# A Nanobody Meets a Helix-Turn-Helix Protein

Our target is a DNA-binding helix-turn-helix protein from Alphaproteobacteria, or possibly one domain of it.

Here is the target: MNAAQCRMARAALQLGVRELAALASVSPTTITRLERGEPLYDRTVTAIRAALEEAGVIFVDENGEGPGVRLRKG

And here is the starting binder, a 122-residue nanobody: QVQLVESGGGLVQAGASLRLSCAASGSIDSYSYRLIGWYRQAPGKQRELVAAINVKLGSPNYADSVKGRFTISRDRAKNMVYLQMNSLKPEDTAVYYCNFIRLEGGRVSRSWGQGTQVTVSS

Predicted complex (target, then binder):
């Protein structure tokens, strides 16, 4: 999961930075740093990704087109 | 659908305290809930998250502007969520909303109450 995918996921879920931070149990600054492309520990990125996946995001790897996200249908 | 009713707002002087309450029509410990929280919206501004409880971890989270002054808590037996607001400032003037973020069929959804007005005069 990269910075652009995190921003896409938040937009798709209509989540603010503070809301995602609370869901992932990290500081809002951690989300801001991720979305700026700053390096984070792998475990921190994994926690944020896991929170977004639990909330219904499917991360799409690069496949000839750039990486993206889509929403799980319930 | 959970129904949320906020209460406890009012007009107070700077430095005062208020306790906001949120009554929920269903269990606040449901596995479908992910965040239980308080938002606020001042006139002409976007609604912002002030305080939340992560339901899974039980941990509270606060906006920097309210850390040390506001405390979120819940009473599971009564299905109540509280916001204790101490050392109130004019900048805390807003409509305060209780909100639950939950998963329904693998999608995030929100419930909002009508809100309660908090006005802090200098």
């Amino acid at each position: 999961m990269n910075a652009a995918q995190c921003r896409m996921a938040r937009a798709a879920l209509q989540l603010g930075v503070r809301e995602l931070a609370a869901l992932a149990s990290v500081s809002p600054t951690t989300i801001t740093r991720l979305e700026r492309g700053e390096p984070l520990y792998d475990r921190t990125v994994t926690a944020i990704r896991a929170a977004l996946e639990e909330a219904g995001v499917i991360f799409v790897d690069e496949n000839g087109e750039g990486p993206g996200v889509r929403l799980r249908k319930g | 659908q959970v129904q949320l009713v906020e209460s406890g707002g009012g007009l107070v002087q700077a430095g005062a305290s208020l306790r906001l309450s949120c009554a929920a029509s269903g269990s606040i410990d449901s596995y479908s809930y992910r965040l239980i929280g308080w938002y606020r919206q001042a006139p002409g501004k976007q609604r912002e998250l002030v305080a939340a409880i992560n339901v899974k971890l039980g941990s509270p989270n606060y906006a920097d502007s309210v850390k040390g002054r506001f405390t979120i808590s819940r009473d599971r037996a009564k299905n109540m969520v509280y916001l204790q607001m101490n050392s109130l400032k004019p900048e805390d003037t807003a409509v305060y909303y209780c909100n639950f973020i939950r998963l329904e069929g693998g999608r995030v959804s929100r419930s909002w109450g009508q809100g309660t007005q908090v006005t802090v005069s200098s």

The site on the target includes the helical residues R18, E19, A22, L23, E54 and A55, along with loop residues such as Q14, L15 and S25. Numbering is sequential along each chain, with no antibody scheme.

Every structure and outcome here comes from comparing computed models, and none is measured. Each variant is built on the best design so far, the incumbent, and judged against it.

## CDR2 and the tip of CDR3

We begin with N to D at position 54 of the binder, where asparagine hydrogen-bonds to the backbone of target A22 and L23. The predicted binding verdict: worsened. No reliable pose emerges, but aspartate cannot donate hydrogen bonds, and its charge may sit badly beside backbone carbonyls.

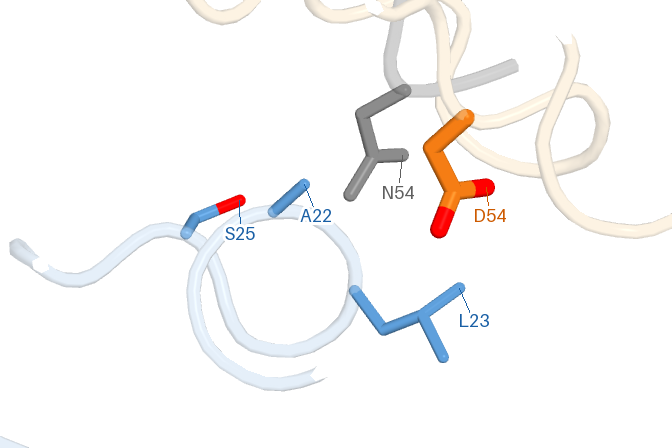
N to D at position 54, with the old side chain gray, the new one orange, and target A22, L23 and S25 blue. These views use one predicted model apiece and draw its polar contacts as dashes; the discussion ignores those that don't recur across predictions.

Next come L to F at position 57 and G to S at position 105. L57 grazes target S25, while G105 shares a backbone hydrogen bond with target G74. For predicted binding, this pair is on par with the incumbent, which stays. F57 rests against S25 and S105 against G74, but the hydrogen bond and some packing elsewhere disappear, so gains may offset losses.

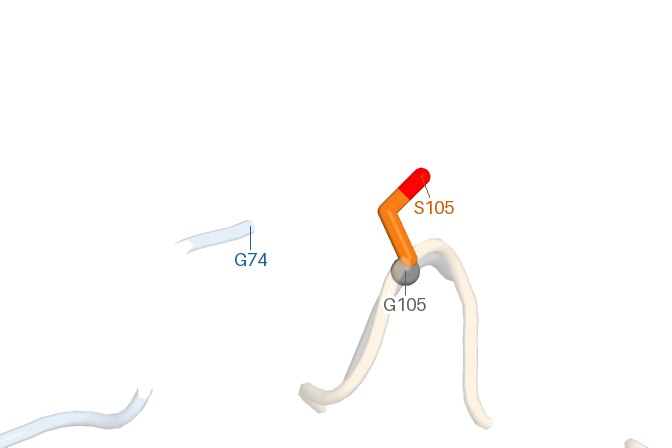
G to S at position 105, beside target G74.

Now try G to N at position 106, a glycine that brushes target A55, G56 and R72. The substitution reduces predicted affinity. We have no trustworthy pose, though the loop may need glycine's small size or flexibility.

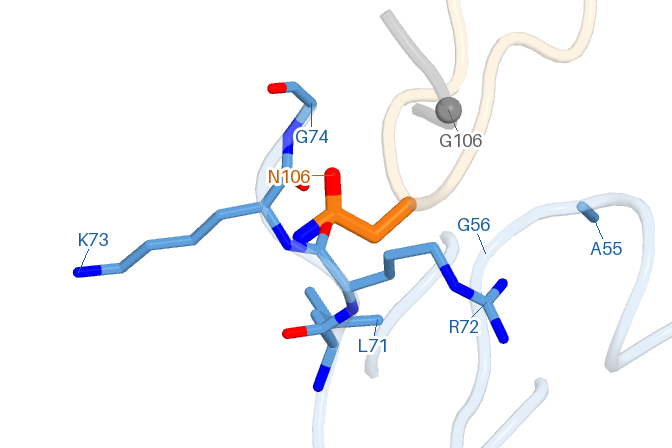
G to N at position 106, laid onto the earlier pose near target A55, G56 and R72.

Take N to I at position 54 with L to I at position 103. N54 bonds to the target backbone, and L103 lies against target A55. The takeaway: modelled binding holds steady, and neither is kept. The pose shifts, with I54 meeting target L23 and E54, and I103 meeting target G56. Binder R34 loses its salt bridge to E54, but fresh contacts may compensate.

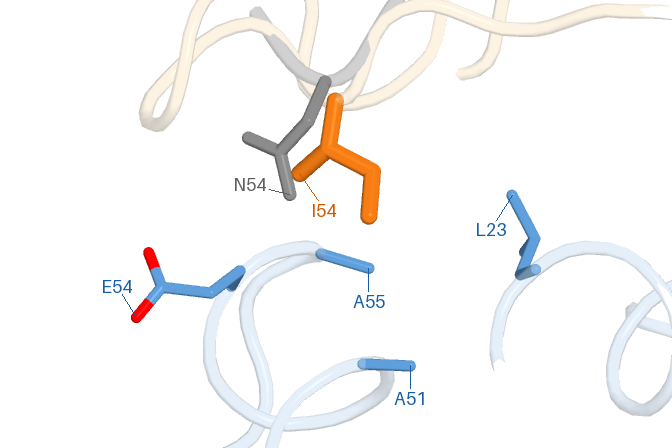
N to I at position 54, with the old binder laid onto the new pose near target L23 and E54.

## Around target E19, A22 and L23

Consider N to R at position 61 with R to T at position 110. N61 sits against target A22. R110 forms a salt bridge with target E19 and a hydrogen bond to the backbone of target Q14. In this model, the binder appears far worse at binding, and it cannot be placed reliably. Losing the charge pair is a plausible cause, although we cannot separate the two substitutions.

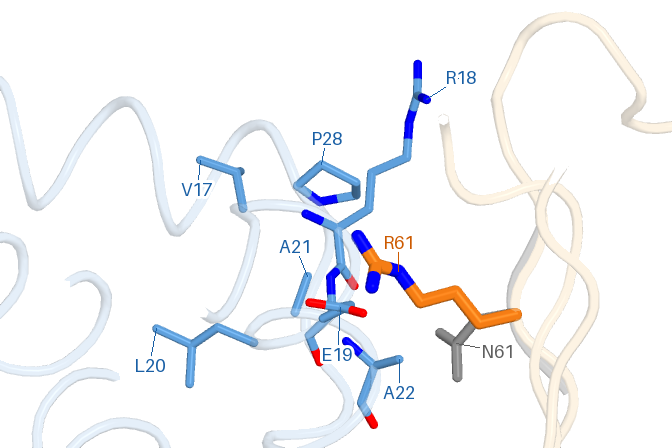
N to R at position 61, laid onto the earlier pose near target R18, E19 and A22.

What about L to W at position 35, where leucine nestles against target E19, A22 and L23? This variant shows far poorer predicted binding. There is no dependable pose, but tryptophan is probably too bulky to lie so close to the helix.

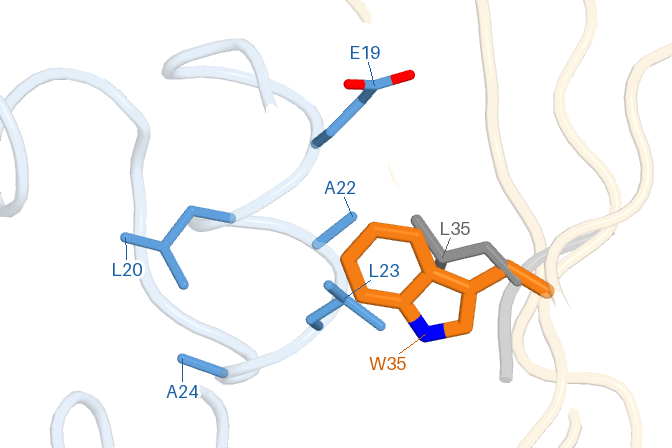
L to W at position 35, laid onto the earlier pose near target E19, A22 and L23.

The next variant combines L to W at position 35 with R to E at position 110, replacing two residues that touch target E19. The computed verdict: binding is greatly worsened, with no settled pose. Glutamate could repel E19, but tryptophan alone already does comparable damage.

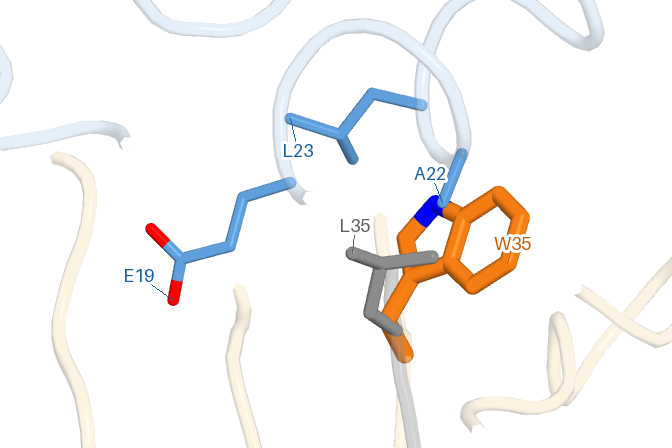
L to W at position 35 in the paired variant, overlaid on the earlier pose beside target E19, A22 and L23.

We return to the asparagine that bonds to target A22 and L23, with N to R at position 54. The binder is expected to be on par with the incumbent, which remains. In a shifted pose, arginine leans on L23 and keeps a hydrogen bond to its backbone. Apparently this position accommodates isoleucine or arginine through rearrangement, while a negative charge suits it less.

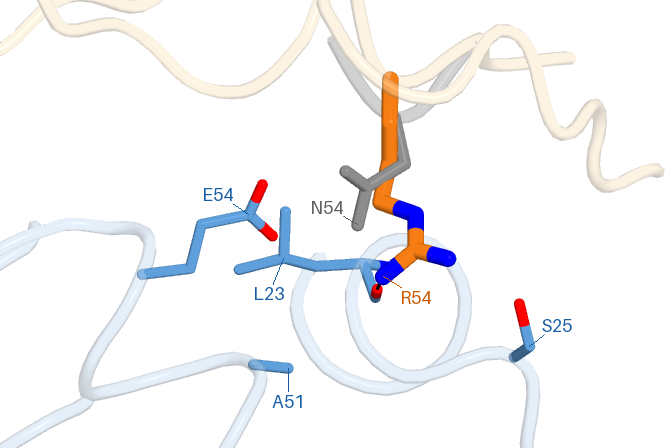
N to R at position 54, with the old binder laid onto the new pose near target L23, S25 and E54.

## Along CDR3 and the neighbouring loops

Here is G to L at position 106, again the glycine skimming target A55, G56 and R72. The substitution lowers computed affinity and leaves the pose uncertain. A polar and a nonpolar replacement both do harm, which suggests a constraint of space or backbone shape.

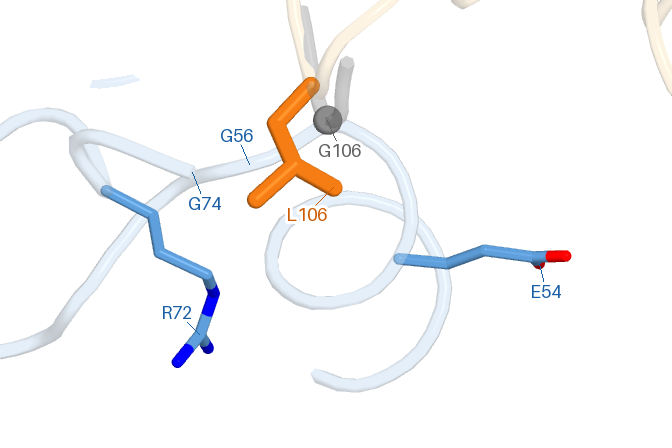
G to L at position 106, near target E54, G56, R72 and G74.

Now pair K to R at position 56 with R to L at position 110. K56 only just reaches target E54, while R110 holds target E19 and Q14. The takeaway: predicted binding deteriorates. No convincing pose results. Leucine cannot make the salt bridge, so it is the likelier cause, though it is not tested alone.

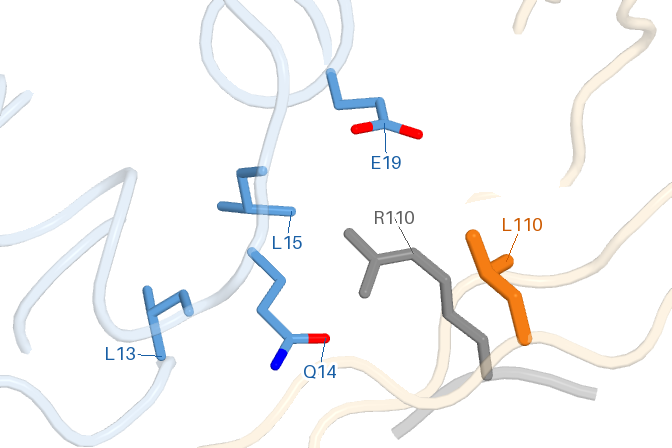
R to L at position 110, near target L13, Q14, L15 and E19.

Then we have R to H at position 107, an arginine in glancing contact with target A55 and R72. In the model, binding appears no better or worse, so arginine stays. Histidine makes no lasting contact, suggesting that this side chain matters little. Elsewhere, binder L49 and S59 gain hydrogen bonds to target R18 and S25, respectively.

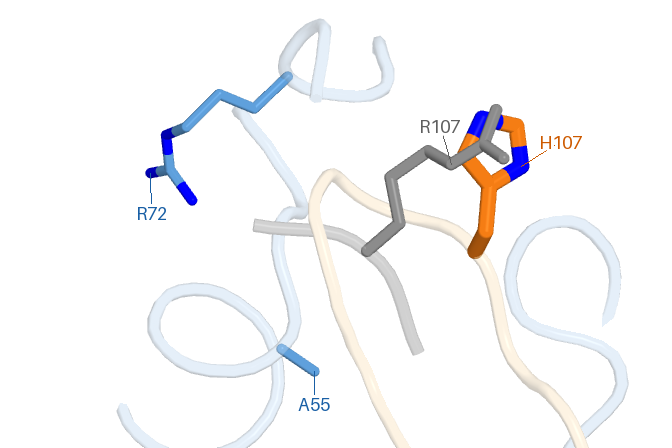
R to H at position 107, near target A55 and R72.

Next are L to V at position 35 and R to G at position 110, shortening both the leucine on the target helix and the arginine paired with target E19. The variant shows poorer modelled binding, without a credible pose. Lost packing and lost charge could each contribute.

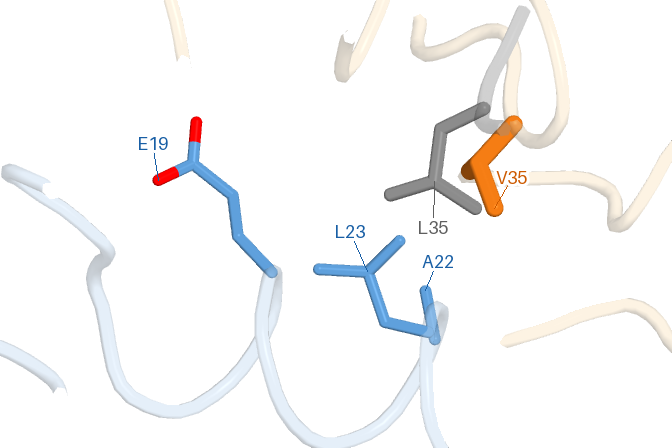
L to V at position 35, facing target E19, A22 and L23.

## The rim and the patch around target L23

Consider P to T at position 60 with E to S at position 104. Neither original residue touches the target consistently. The predicted verdict: binding is improved, and this becomes the incumbent. Neither new residue makes a steady contact either, so the contacts do not explain the gain.

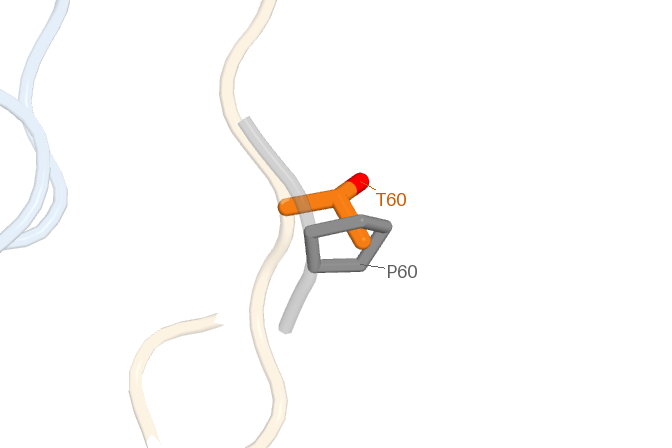
P to T at position 60, with no target residue near enough to draw.

On that background comes I to L at position 101, where isoleucine presses against target E19. In expected binding, this variant is superior to the incumbent and replaces it. Leucine makes only light contact with target L15, E19 and L23. Its different branching may fit more comfortably, but that is an inference.

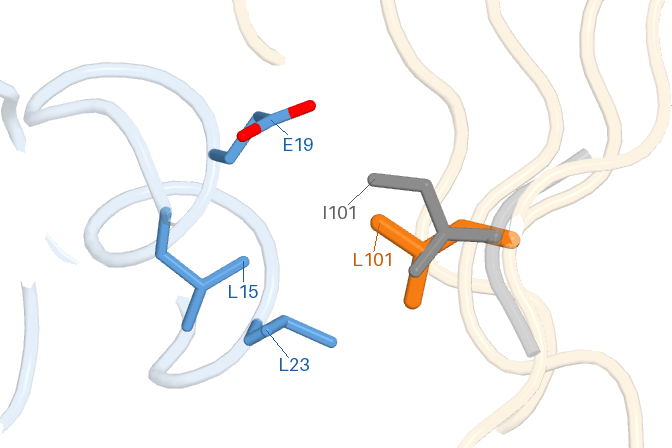
I to L at position 101, among target L15, E19 and L23.

Now take L to G at position 35 with L to Y at position 103. L35 covers target E19, A22 and L23, and L103 by now lies against target L23, E54 and A55. The substitutions sharply reduce predicted affinity, and no firm pose remains. Glycine may leave a hollow while tyrosine crowds its neighbours, and either could be responsible.

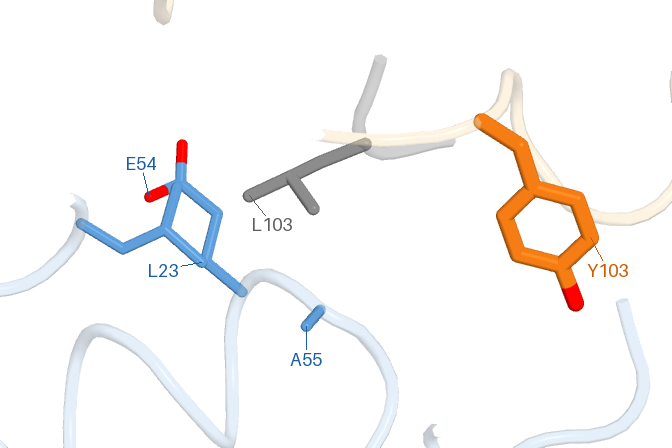
L to Y at position 103, laid onto the earlier pose near target L23, E54 and A55.

## CDR1 and CDR2

We move to S to K at position 32 and S to T at position 59. S32 has no stable target contact, and S59 hydrogen-bonds to target S25. The takeaway: computed binding improves, and both are carried forward. T59 keeps that bond, K32 finds no steady partner, and binder K56 gains a salt bridge to target E54. The benefit may be indirect, and we cannot credit either substitution alone.

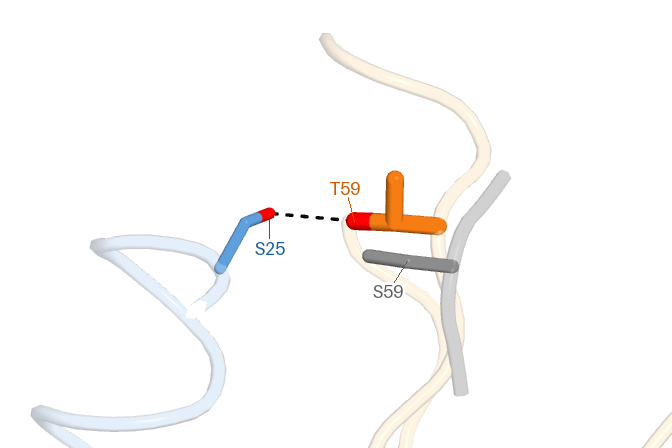
S to T at position 59, beside target S25.

What about R to A at position 34, whose arginine forms a salt bridge with target E54? In this model, the binder appears better at binding, so alanine is kept. It only grazes target L23, but binder Y33 now settles against target L23, A51 and E54. Removing the long arginine plausibly makes room for that ring, outweighing the loss of the bridge and of some framework contacts with target R18 and E19.

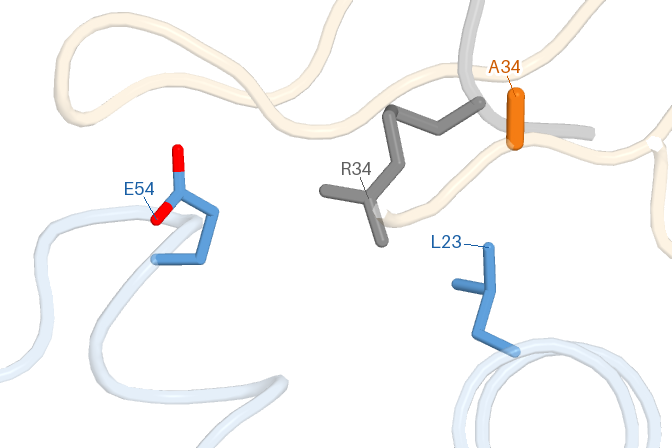
R to A at position 34, near target L23 and E54.

## Across the target's helices

Next is N to S at position 61, where asparagine rests on target A22. The variant shows essentially unchanged predicted binding, and the incumbent stands. Serine scarcely reaches A22, suggesting that close packing here contributes little.

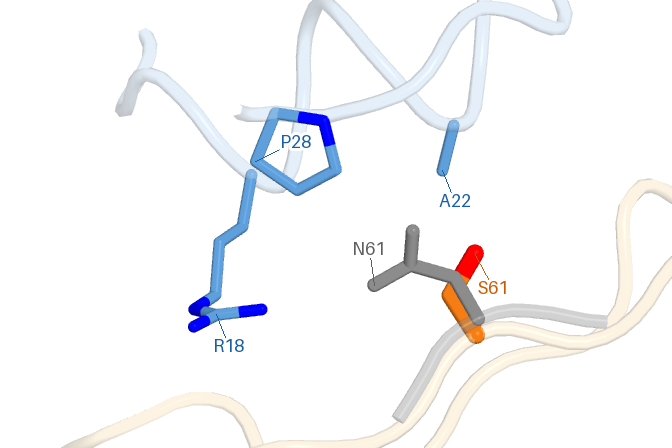
N to S at position 61, near target R18, A22 and P28.

Now combine L to W at position 103 with R to Y at position 110. L103 contacts target L23, A51, E54 and A55, while R110 still holds target Q14 and E19. For modelled binding, this variant is far inferior to the incumbent. Tryptophan finds hydrophobic contacts and tyrosine keeps the Q14 hydrogen bond. However, the E19 salt bridge disappears, as does a backbone hydrogen bond between binder G106 and target E54. Both losses could matter.

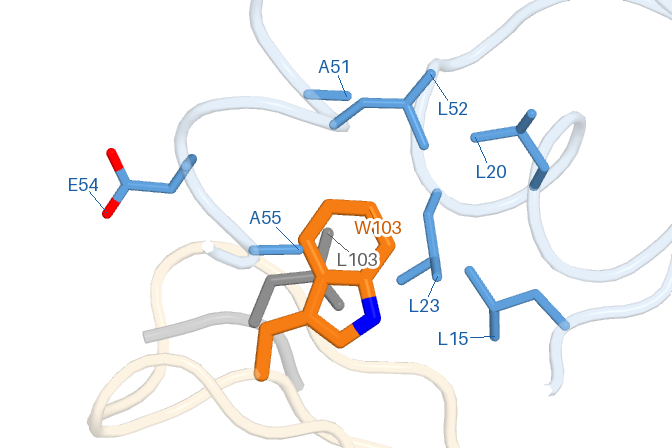
L to W at position 103, against target L15, L23, A51 and A55.

## What this target wants

The best design is the incumbent that gains alanine at position 34, and its predicted binding is far better than the starting binder's. It carries K32, A34, T59, T60, L101 and S104, and its interface is modelled with confidence.

Here is its sequence: QVQLVESGGGLVQAGASLRLSCAASGSIDSYKYALIGWYRQAPGKQRELVAAINVKLGTTNYADSVKGRFTISRDRAKNMVYLQMNSLKPEDTAVYYCNFLRLSGGRVSRSWGQGTQVTVSS

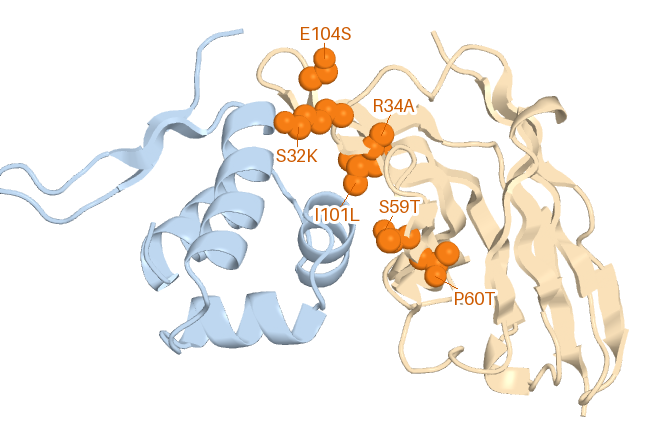
The final complex, with the target pale blue, the binder pale orange, and side chains that differ from the start as orange spheres.

The predictions favor medium-sized hydrophobic side chains at the centre. Binder L35, L101, L103 and V108 together cover target L13, L15, A22, L23, A51 and A55. Binder Y33 adds aromatic packing when its neighbour at position 34 is a small alanine, an arrangement preferred to the original salt bridge.

Around that centre, they favor specific polar partners. Target E19 takes a salt bridge from binder R110 and a hydrogen bond from binder Y39, while binder D64 pairs with target R18, though Y39 and D64 are never varied. Binder N54 bonds to the target backbone, and the backbones of binder G106 and R107 pair with those of target E54 and A55.

Finally, the predictions argue against tryptophan at binder position 35, aspartate at 54, and replacing glycine at 106. Every variant that loses R110 also fares worse, always alongside another substitution, so keeping that arginine opposite target E19 is the cautious choice.